A tyrosine in a glycine-rich loop is the landmark of this site on a Streptomyces peptidase, with a second loop and the edge of a strand close by. The binder is a helical miniprotein of 66 residues. All the structures and binding effects described here are computed predictions, and none has been measured.

Target sequence: MATEEITPESTPTAASELLVEPLGEAVTTAAEATKLYPIAPGVELHVRSGPGVNYSIVKTLRAGSSVPIICQRSGDTVSGYYGTSKIWDCIGNAQFVSDAYVKTGSDGYVAPRCS

Starting binder: SFNFAKYFGDARLPISFYRERLADPRLLRKRWRSLAAGVRELGEPPPTLEEMRAWFAEQVRRAEAQ

Predicted starting complex, target first:
């Protein structure tokens, strides 16, 4: 019998069963990212159109900038402020930076993999 | 010779990055181990620690000459 359902309940009232299809909660764009990560201190960092050093530079971030990380993927190896890494961070549409310059507090993945 | 610019060239690191590592052998070796591991993963021979030290010193000399 489904009184645990519909109503208002309880339970956490309702508590428990959040109604309805919540919209998915995937952080998939820069506009949806809630956390910003600082780039390495004193660094001006190239933003590339893809995950490698041969992709076009689309802009350069000034020292003191912070970035969202929409997703992460592997690409060219870079030796940056925080270490040597093949991880690249997508920070916007066709905008990638090497994770070797981003202060995530981890040398691994901290966001979903890019598709 | 080893192509350091290939690996360090995606940003302009501050002169203090190189100076701190030149001044502290433990920090220099830690960075060298990090670079060497990444280079070996690509199947390439890594540089020696002395090659990296020399390249770091050159970055400082170039920055000081500007």
């Amino acid at each position: 019998m489904a009184t645990e359902e519909i109503t208002p309940e309880s339970t956490p009232t309702a508590a428990s069963e959040l109604l309805v299809e919540p919209l998915g909660e995937a952080v998939t764009t820069a506009a949806e990212a809630t956390k910003l990560y600082p780039i390495a201190p004193g660094v001006e960092l190239h933003v590339r159109s893809g995950p490698g050093v041969n992709y076009s530079i689309v802009k350069t971030l000034r020292a003191g900038s912070s970035v969202p990380i929409i997703c992460q993927r592997s690409g060219d190896t870079v030796s940056g402020y925080y270490g040597t890494s093949k991880i690249w961070d997508c920070i916007g549409n066709a905008q990638f930076v090497s994770d070797a310059y981003v202060k995530t507090g981890s040398d691994g993945y901290v966001a979903p993999r890019c598709s | 010779s080893f192509n350091f610019a290939k690996y360090f060239g995606d940003a302009r690191l501050p002169i203090s990055f190189y100076r701190e590592r030149l001044a502290d052998p433990r920090l220099l070796r830690k960075r060298w181990r990090s670079l060497a591991a990444g280079v070996r993963e690509l199947g390439e021979p890594p540089p020696t620690l002395e090659e990296m030290r020399a390249w770091f010193a050159e970055q400082v000399r170039r920055a000081e000459a500007q």

The binder's loop after helix 1 runs along the target, with Asp10 and Arg12 making backbone hydrogen bonds to target His46 and Glu44. Binder Leu13 and Phe17 rest on the landmark, Tyr81, while helices 1 and 3 meet the target loop that carries it, from Thr77 to Lys86. Every substitution is made in the binder and judged against the current lead, initially this starting design.

The first mutant, with isoleucine in place of Pro14 in the binder loop, is a far poorer predicted binder. Proline lies against target Gly42, whereas the mutant cannot be placed on the target with confidence. The proline ring restricts the backbone, so it may hold the loop in a shape that fits.

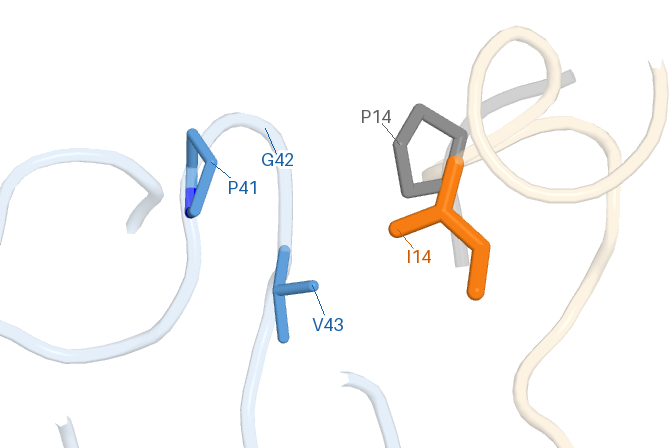
Isoleucine (orange) in place of Pro14 (gray), overlaid on the earlier design's pose, with target Pro41, Gly42 and Val43 in blue. Each close-up shows one of several predicted models, with close polar atoms joined by dashes; the text goes by what most predictions agree on, which may be fewer bonds.

Phenylalanine in place of Tyr7, in helix 1, is predicted to be tolerated, with no real change, and the lead stays. Either residue rests on target Thr77 and makes a backbone hydrogen bond to Ser79, so the hydroxyl appears dispensable.

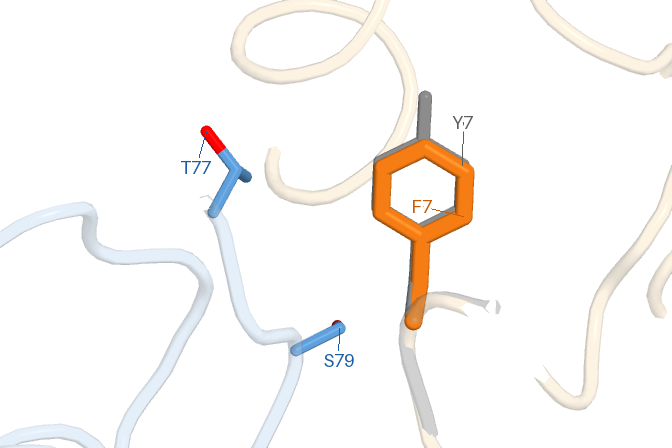
Phenylalanine in place of Tyr7, beside target Thr77 and Ser79.

Lysine in place of Pro14, together with histidine in place of Arg31 in helix 3, is predicted to weaken binding. Lysine still touches target Gly42. Histidine keeps arginine's hydrogen bond to target Ser79, but loses those to the Gly80 and Tyr81 backbone and the contact with Gly83. The backbone bond from binder Ser34 to target Thr84 also goes. Either substitution could be responsible.

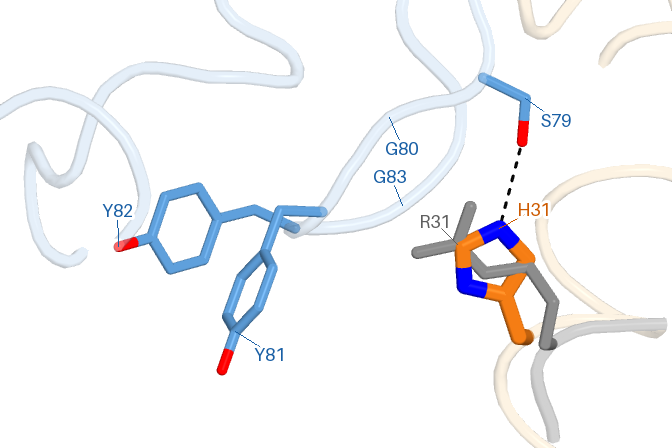
Histidine in place of Arg31, with the target loop from Ser79 to Gly83.

Glutamine in place of Arg31 is predicted to improve binding, and this mutant becomes the current lead. Of arginine's contacts, glutamine retains only the hydrogen bond to the backbone of target Gly80, while binder Pro14 gains contact with target Val43. A neutral amide may be cheaper to withdraw from water than a charged group at this uncharged stretch of loop, though the contacts alone do not explain the gain.

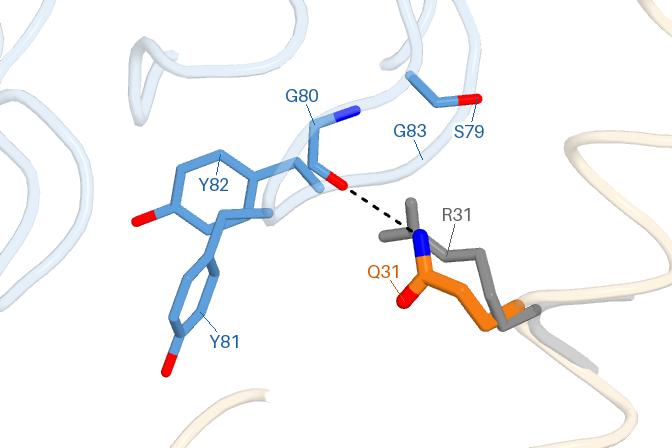
Glutamine in place of Arg31, with target Ser79, Gly80, Tyr81, Tyr82 and Gly83.

With lysine in place of Leu42, in helix 3, predicted binding is about the same, and leucine is kept. Both side chains only graze target Thr77, which may be why a charge is acceptable here. A hydrogen bond from binder Ser34 to target Thr84 disappears at no evident cost.

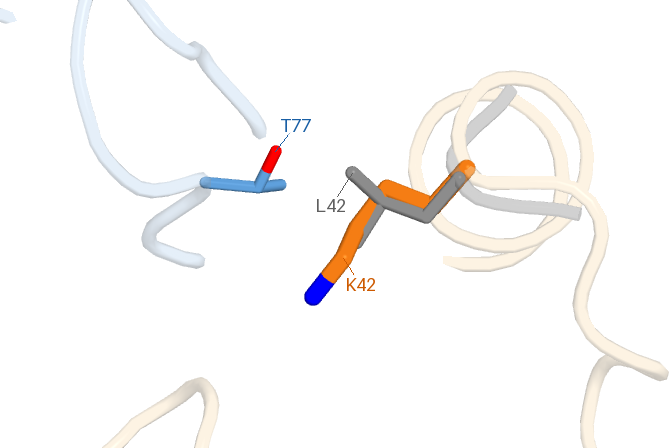
Lysine in place of Leu42, near target Thr77.

Glutamine in place of Asp10 in the loop, with valine in place of Phe17 in helix 2, is computed to be strongly unfavorable. Aspartate's salt bridge to target Arg48 becomes a hydrogen bond, and glutamine reaches target Val78, Trp88 and Tyr101. Valine still meets target Tyr81, but binder Arg12 no longer packs against target Glu44. The lost charge or the lost aromatic ring could be at fault, and this pair cannot separate them.

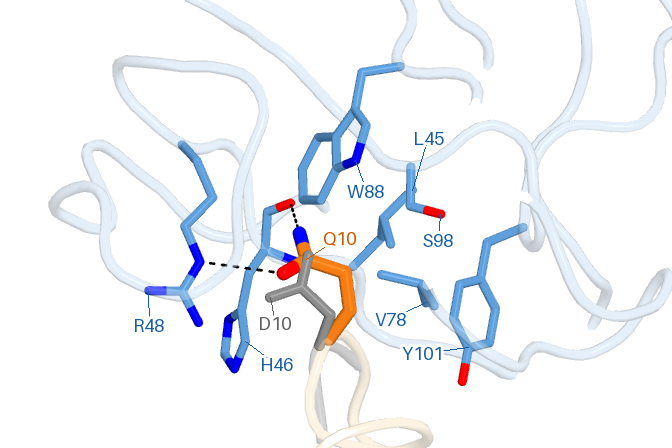
Glutamine in place of Asp10, among target His46, Arg48, Val78, Trp88 and Tyr101.

Phenylalanine in place of Ala11 in the loop, combined with tryptophan in place of Phe17, is predicted to impair binding severely. Alanine sits against target Leu45 and Tyr101, and phenylalanine extends this to Val43 and Glu44. Tryptophan adds a hydrogen bond to the backbone of target Tyr81. However, binder Asp10 and Arg12 lose their backbone pairing with target His46 and Glu44, suggesting that bulk at one or both positions levers the loop away.

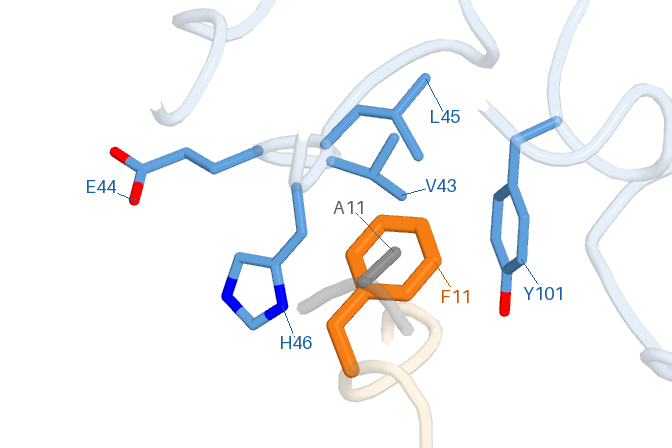
Phenylalanine in place of Ala11, with target Val43 to His46 and Tyr101.

A mutant with glutamine in place of Leu35 and isoleucine in place of Leu42, both in helix 3, is a much poorer predicted binder. Leu35 bonds to target Thr84 through its backbone, whereas glutamine uses its side chain to bond to target Gly80 and Thr84. Isoleucine settles against target Thr77. Meanwhile binder Gln31 switches from target Gly80 to Tyr81, and binder Arg12 loses its salt bridge and packing with target Glu44. The new contacts seem to come at the expense of existing ones.

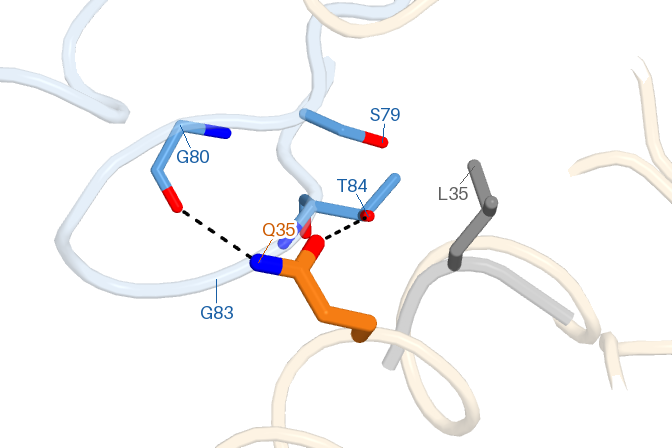
Glutamine in place of Leu35, beside target Ser79, Gly80, Gly83 and Thr84.

Leucine in place of Phe8 in helix 1, with valine in place of Leu13 in the loop, is predicted to be very damaging. Position 8 still touches target Ser79, and position 13 keeps target Tyr101 while adding Val43. Binder Gln31 gains a bond to target Ser79, and binder Arg12 loses its packing against target Glu44. These shifts hardly explain so large a drop. Perhaps the smaller side chains support the binder loop less well.

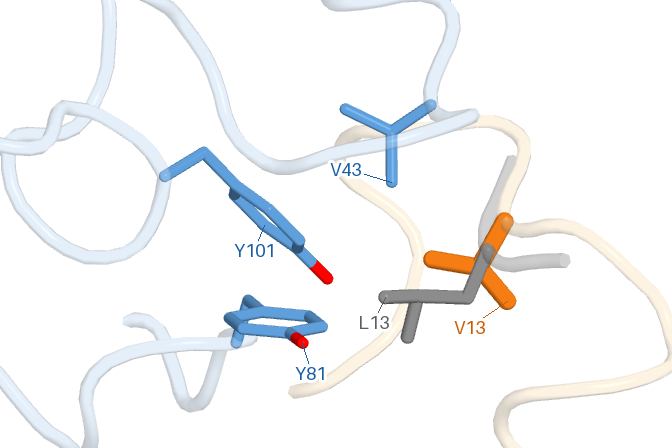
Valine in place of Leu13, with target Val43, Tyr81 and Tyr101.

Threonine in place of Leu35 is computed to be unfavorable. It preserves the backbone bond to target Thr84 and adds side-chain hydrogen bonds to Ser79 and Thr84. Such bonds replace ones to water and need not bring a net gain, while the nonpolar leucine may have a role in the binder's own packing.

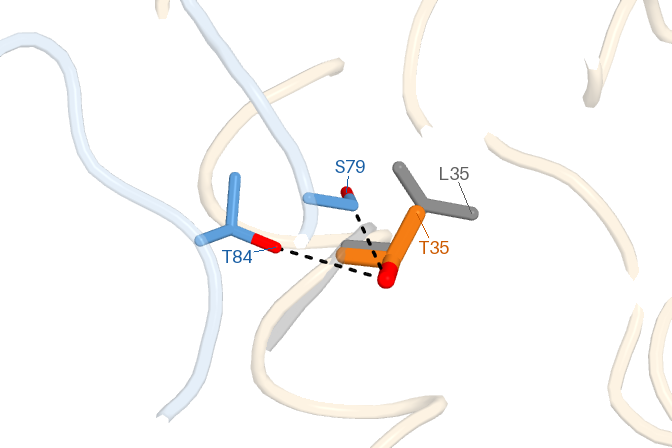
Threonine in place of Leu35, next to target Ser79 and Thr84.

Phenylalanine in place of Ser34 and aspartate in place of Glu41, both in helix 3, are together predicted to weaken binding greatly. In the current lead, the small serine hydrogen-bonds to target Thr84, and the glutamate only brushes target Lys86. No reliable arrangement of the mutant complex emerges. Crowding by the ring at position 34 is a plausible cause, though it is not tested alone.

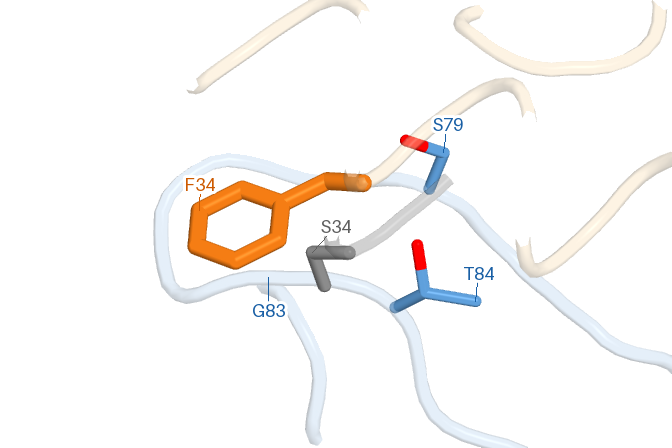
Phenylalanine in place of Ser34, with target Ser79, Gly83 and Thr84.

Putting leucine in place of both Phe8 and Pro14 gives a far poorer predicted binder. Position 8 again stays against target Ser79. Leu14 keeps proline's contact with target Gly42 and adds a backbone hydrogen bond there, but lets go of Val43. The result fits a shaping role for proline, although losing the ring at position 8 could matter as well.

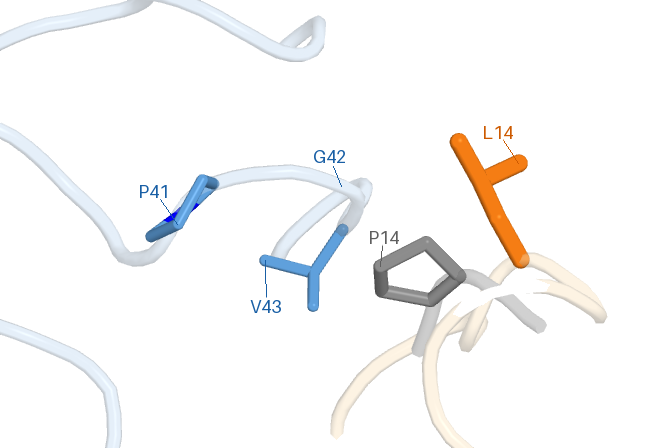
Leucine in place of Pro14, beside target Pro41, Gly42 and Val43.

Asparagine in place of Leu35 is predicted to be highly damaging. It keeps the backbone bond to target Thr84, and its amide bonds to target Gly80, Gly83 and Thr84. Binder Ser34, however, gives up all its bonds to Thr84 and turns to the backbone of target Tyr82. As with glutamine and threonine, added hydrogen bonds accompany a worse prediction, which suggests that a hydrophobic residue here helps seat helix 3.

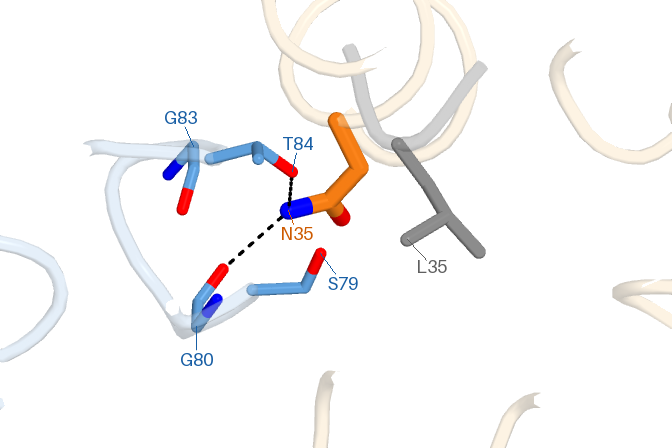
Asparagine in place of Leu35, among target Ser79, Gly80, Gly83 and Thr84.

Tyrosine in place of Phe8, with isoleucine in place of Arg12 in the loop, is predicted to strengthen binding, and both join Gln31 in the current lead. Tyrosine lies against target Ser79 as phenylalanine does. Isoleucine gives up the salt bridge to target Glu44 but keeps the packing and backbone bond. Binder Ser34 trades a bond to target Thr84 for contact with Gly83, and binder Leu42 closes on target Thr77. Beta-branched residues favor an extended backbone, which could suit this loop, but neither substitution can be credited alone.

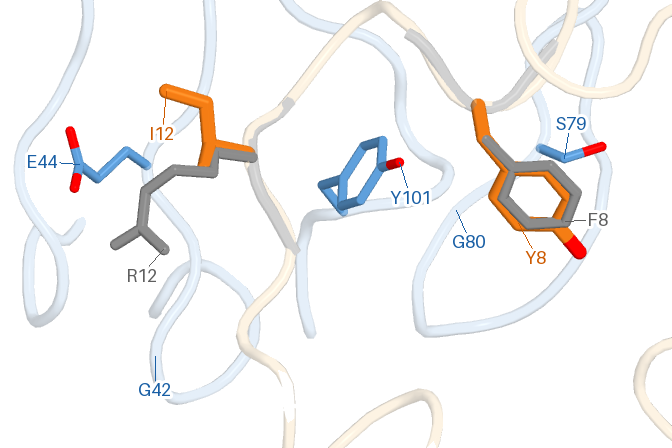
Isoleucine in place of Arg12 and tyrosine in place of Phe8, with target Gly42, Glu44, Ser79, Gly80 and Tyr101.

Glutamate in place of Asp10 is computed to be about neutral, so aspartate stays. The backbone bond to target His46 and the salt bridge to Arg48 both persist. The longer side chain also touches target Val53, Val78, Trp88 and Tyr101, with no net benefit.

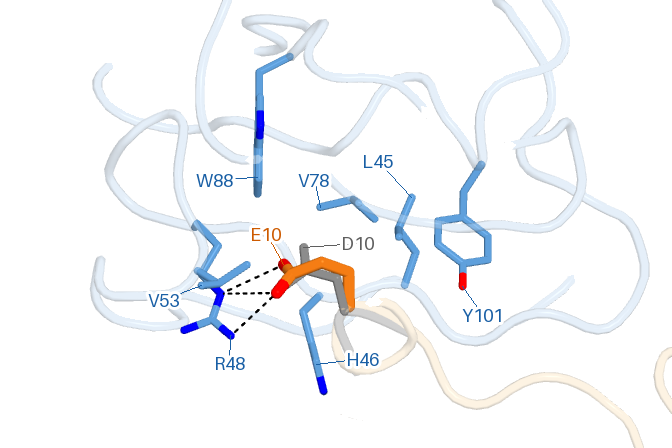
Glutamate in place of Asp10, among target His46, Arg48, Val53, Val78, Trp88 and Tyr101.

Asparagine in place of Ala11, with lysine in place of Glu41, is predicted to be tolerated without gain and is not carried forward. Asparagine keeps alanine's contacts with target Leu45 and Tyr101 and bonds to the His46 backbone, while binder Asp10 and Ile12 lose their backbone pairing. Lysine forfeits the salt bridge that Glu41 makes to target Lys86 in this lead and finds no lasting partner. New contacts may offset the losses, but the balance is unclear.

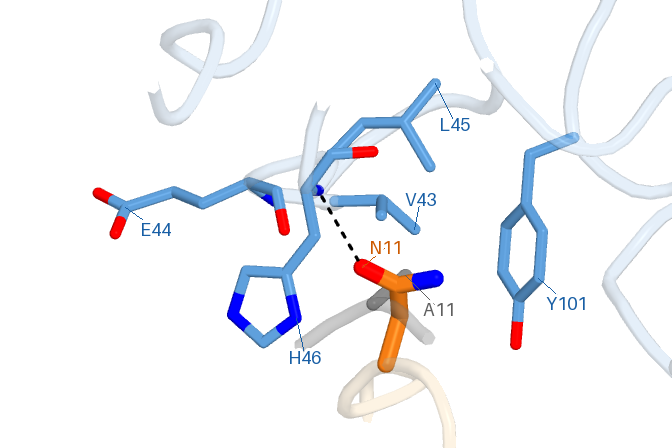
Asparagine in place of Ala11, with target Val43 to His46 and Tyr101.

Asparagine in place of Asp10 leaves predicted binding essentially unchanged, and the lead stands. The backbone bond to target His46 survives, a hydrogen bond to Arg48 replaces the salt bridge, and the side chain touches Val78. The charge thus seems unnecessary, so the earlier drop with Gln10 and Val17 more likely reflects the valine or something particular to glutamine.

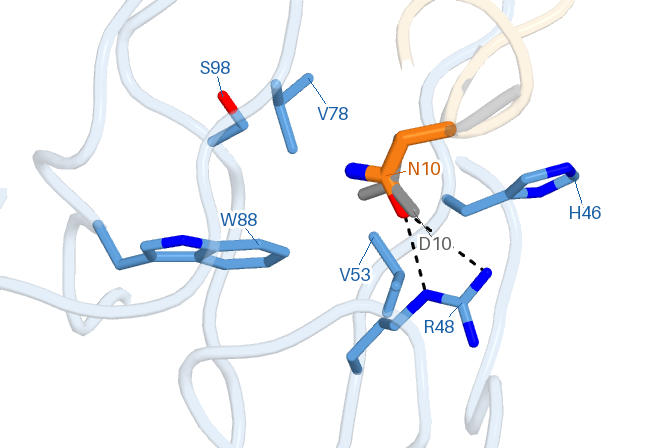
Asparagine in place of Asp10, near target His46, Arg48, Val78 and Trp88.

Arginine in place of Tyr8 is predicted to impair binding. The ring's packing against target Ser79 gives way to hydrogen bonds with target Ser79, Gly80 and Tyr101, and binder Ser34 leaves target Gly83 as it regains a bond to Thr84. A flexible, charged chain is apparently a poor substitute for a flat ring here, in keeping with the double mutants carrying Leu8.

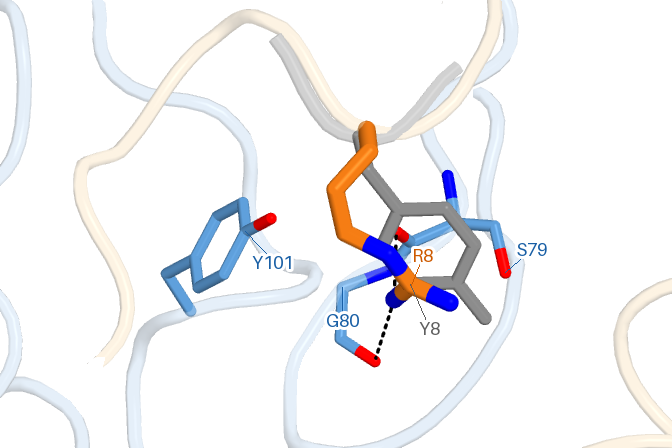
Arginine in place of Tyr8, beside target Ser79, Gly80 and Tyr101.

Valine in place of Ile12 gives an equally good predicted binder, more or less, and isoleucine is retained. Both are beta-branched, and both keep the packing and backbone bond with target Glu44, so isoleucine's extra carbon seems to add little.

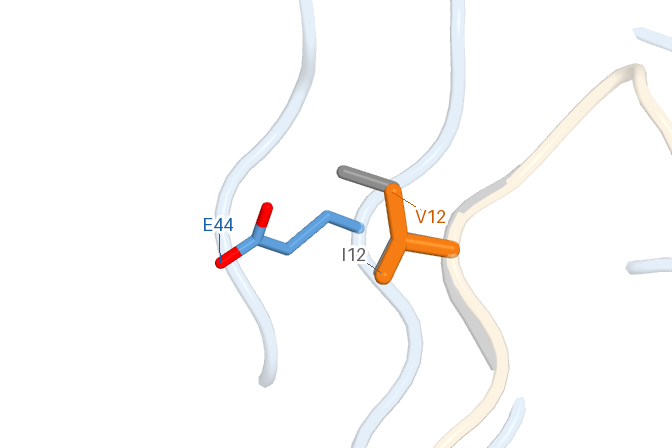
Valine in place of Ile12, against target Glu44.

The best design overall has tyrosine in place of Phe8, isoleucine in place of Arg12 and glutamine in place of Arg31. It is a better predicted binder than the starting design, and its interface is modelled with confidence.

Final binder: SFNFAKYYGDAILPISFYRERLADPRLLRKQWRSLAAGVRELGEPPPTLEEMRAWFAEQVRRAEAQ

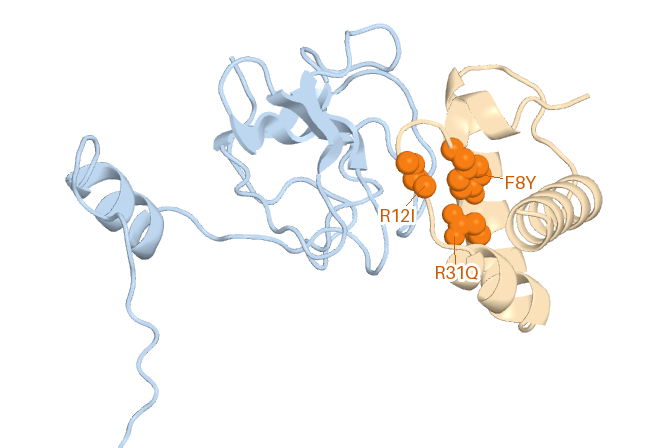
The whole final complex, with the target in pale blue, the binder in pale orange and the side chains that differ from the start as orange spheres.

For this target, the predictions favor a binder loop that pairs its backbone with target Glu44 and His46. Binder position 10 takes aspartate, glutamate or asparagine facing target Arg48, and position 11 suits a small residue against target Leu45 and Tyr101. Isoleucine or valine serves at 12, and proline is preferred at 14, over target Gly42 and Val43. An aromatic ring is favored at 8, against target Ser79, and either tyrosine or phenylalanine fits at 7, against target Thr77. Binder Leu13 and Phe17, on target Tyr101 and Tyr81 respectively, are worth keeping, though the evidence comes only from paired substitutions.

In helix 3, the predictions favor glutamine at 31, bonded to the backbone of target Gly80, leucine at 35, and probably a small residue such as serine at 34, beside target Thr84. Binder positions 41 and 42 look more forgiving. The predictions argue against replacing Pro14, making position 35 polar or removing the ring at 8, and more tentatively against bulk at 11 or 34. Extra hydrogen bonds to the target's glycine-rich loop are not in themselves a route to better predicted binding.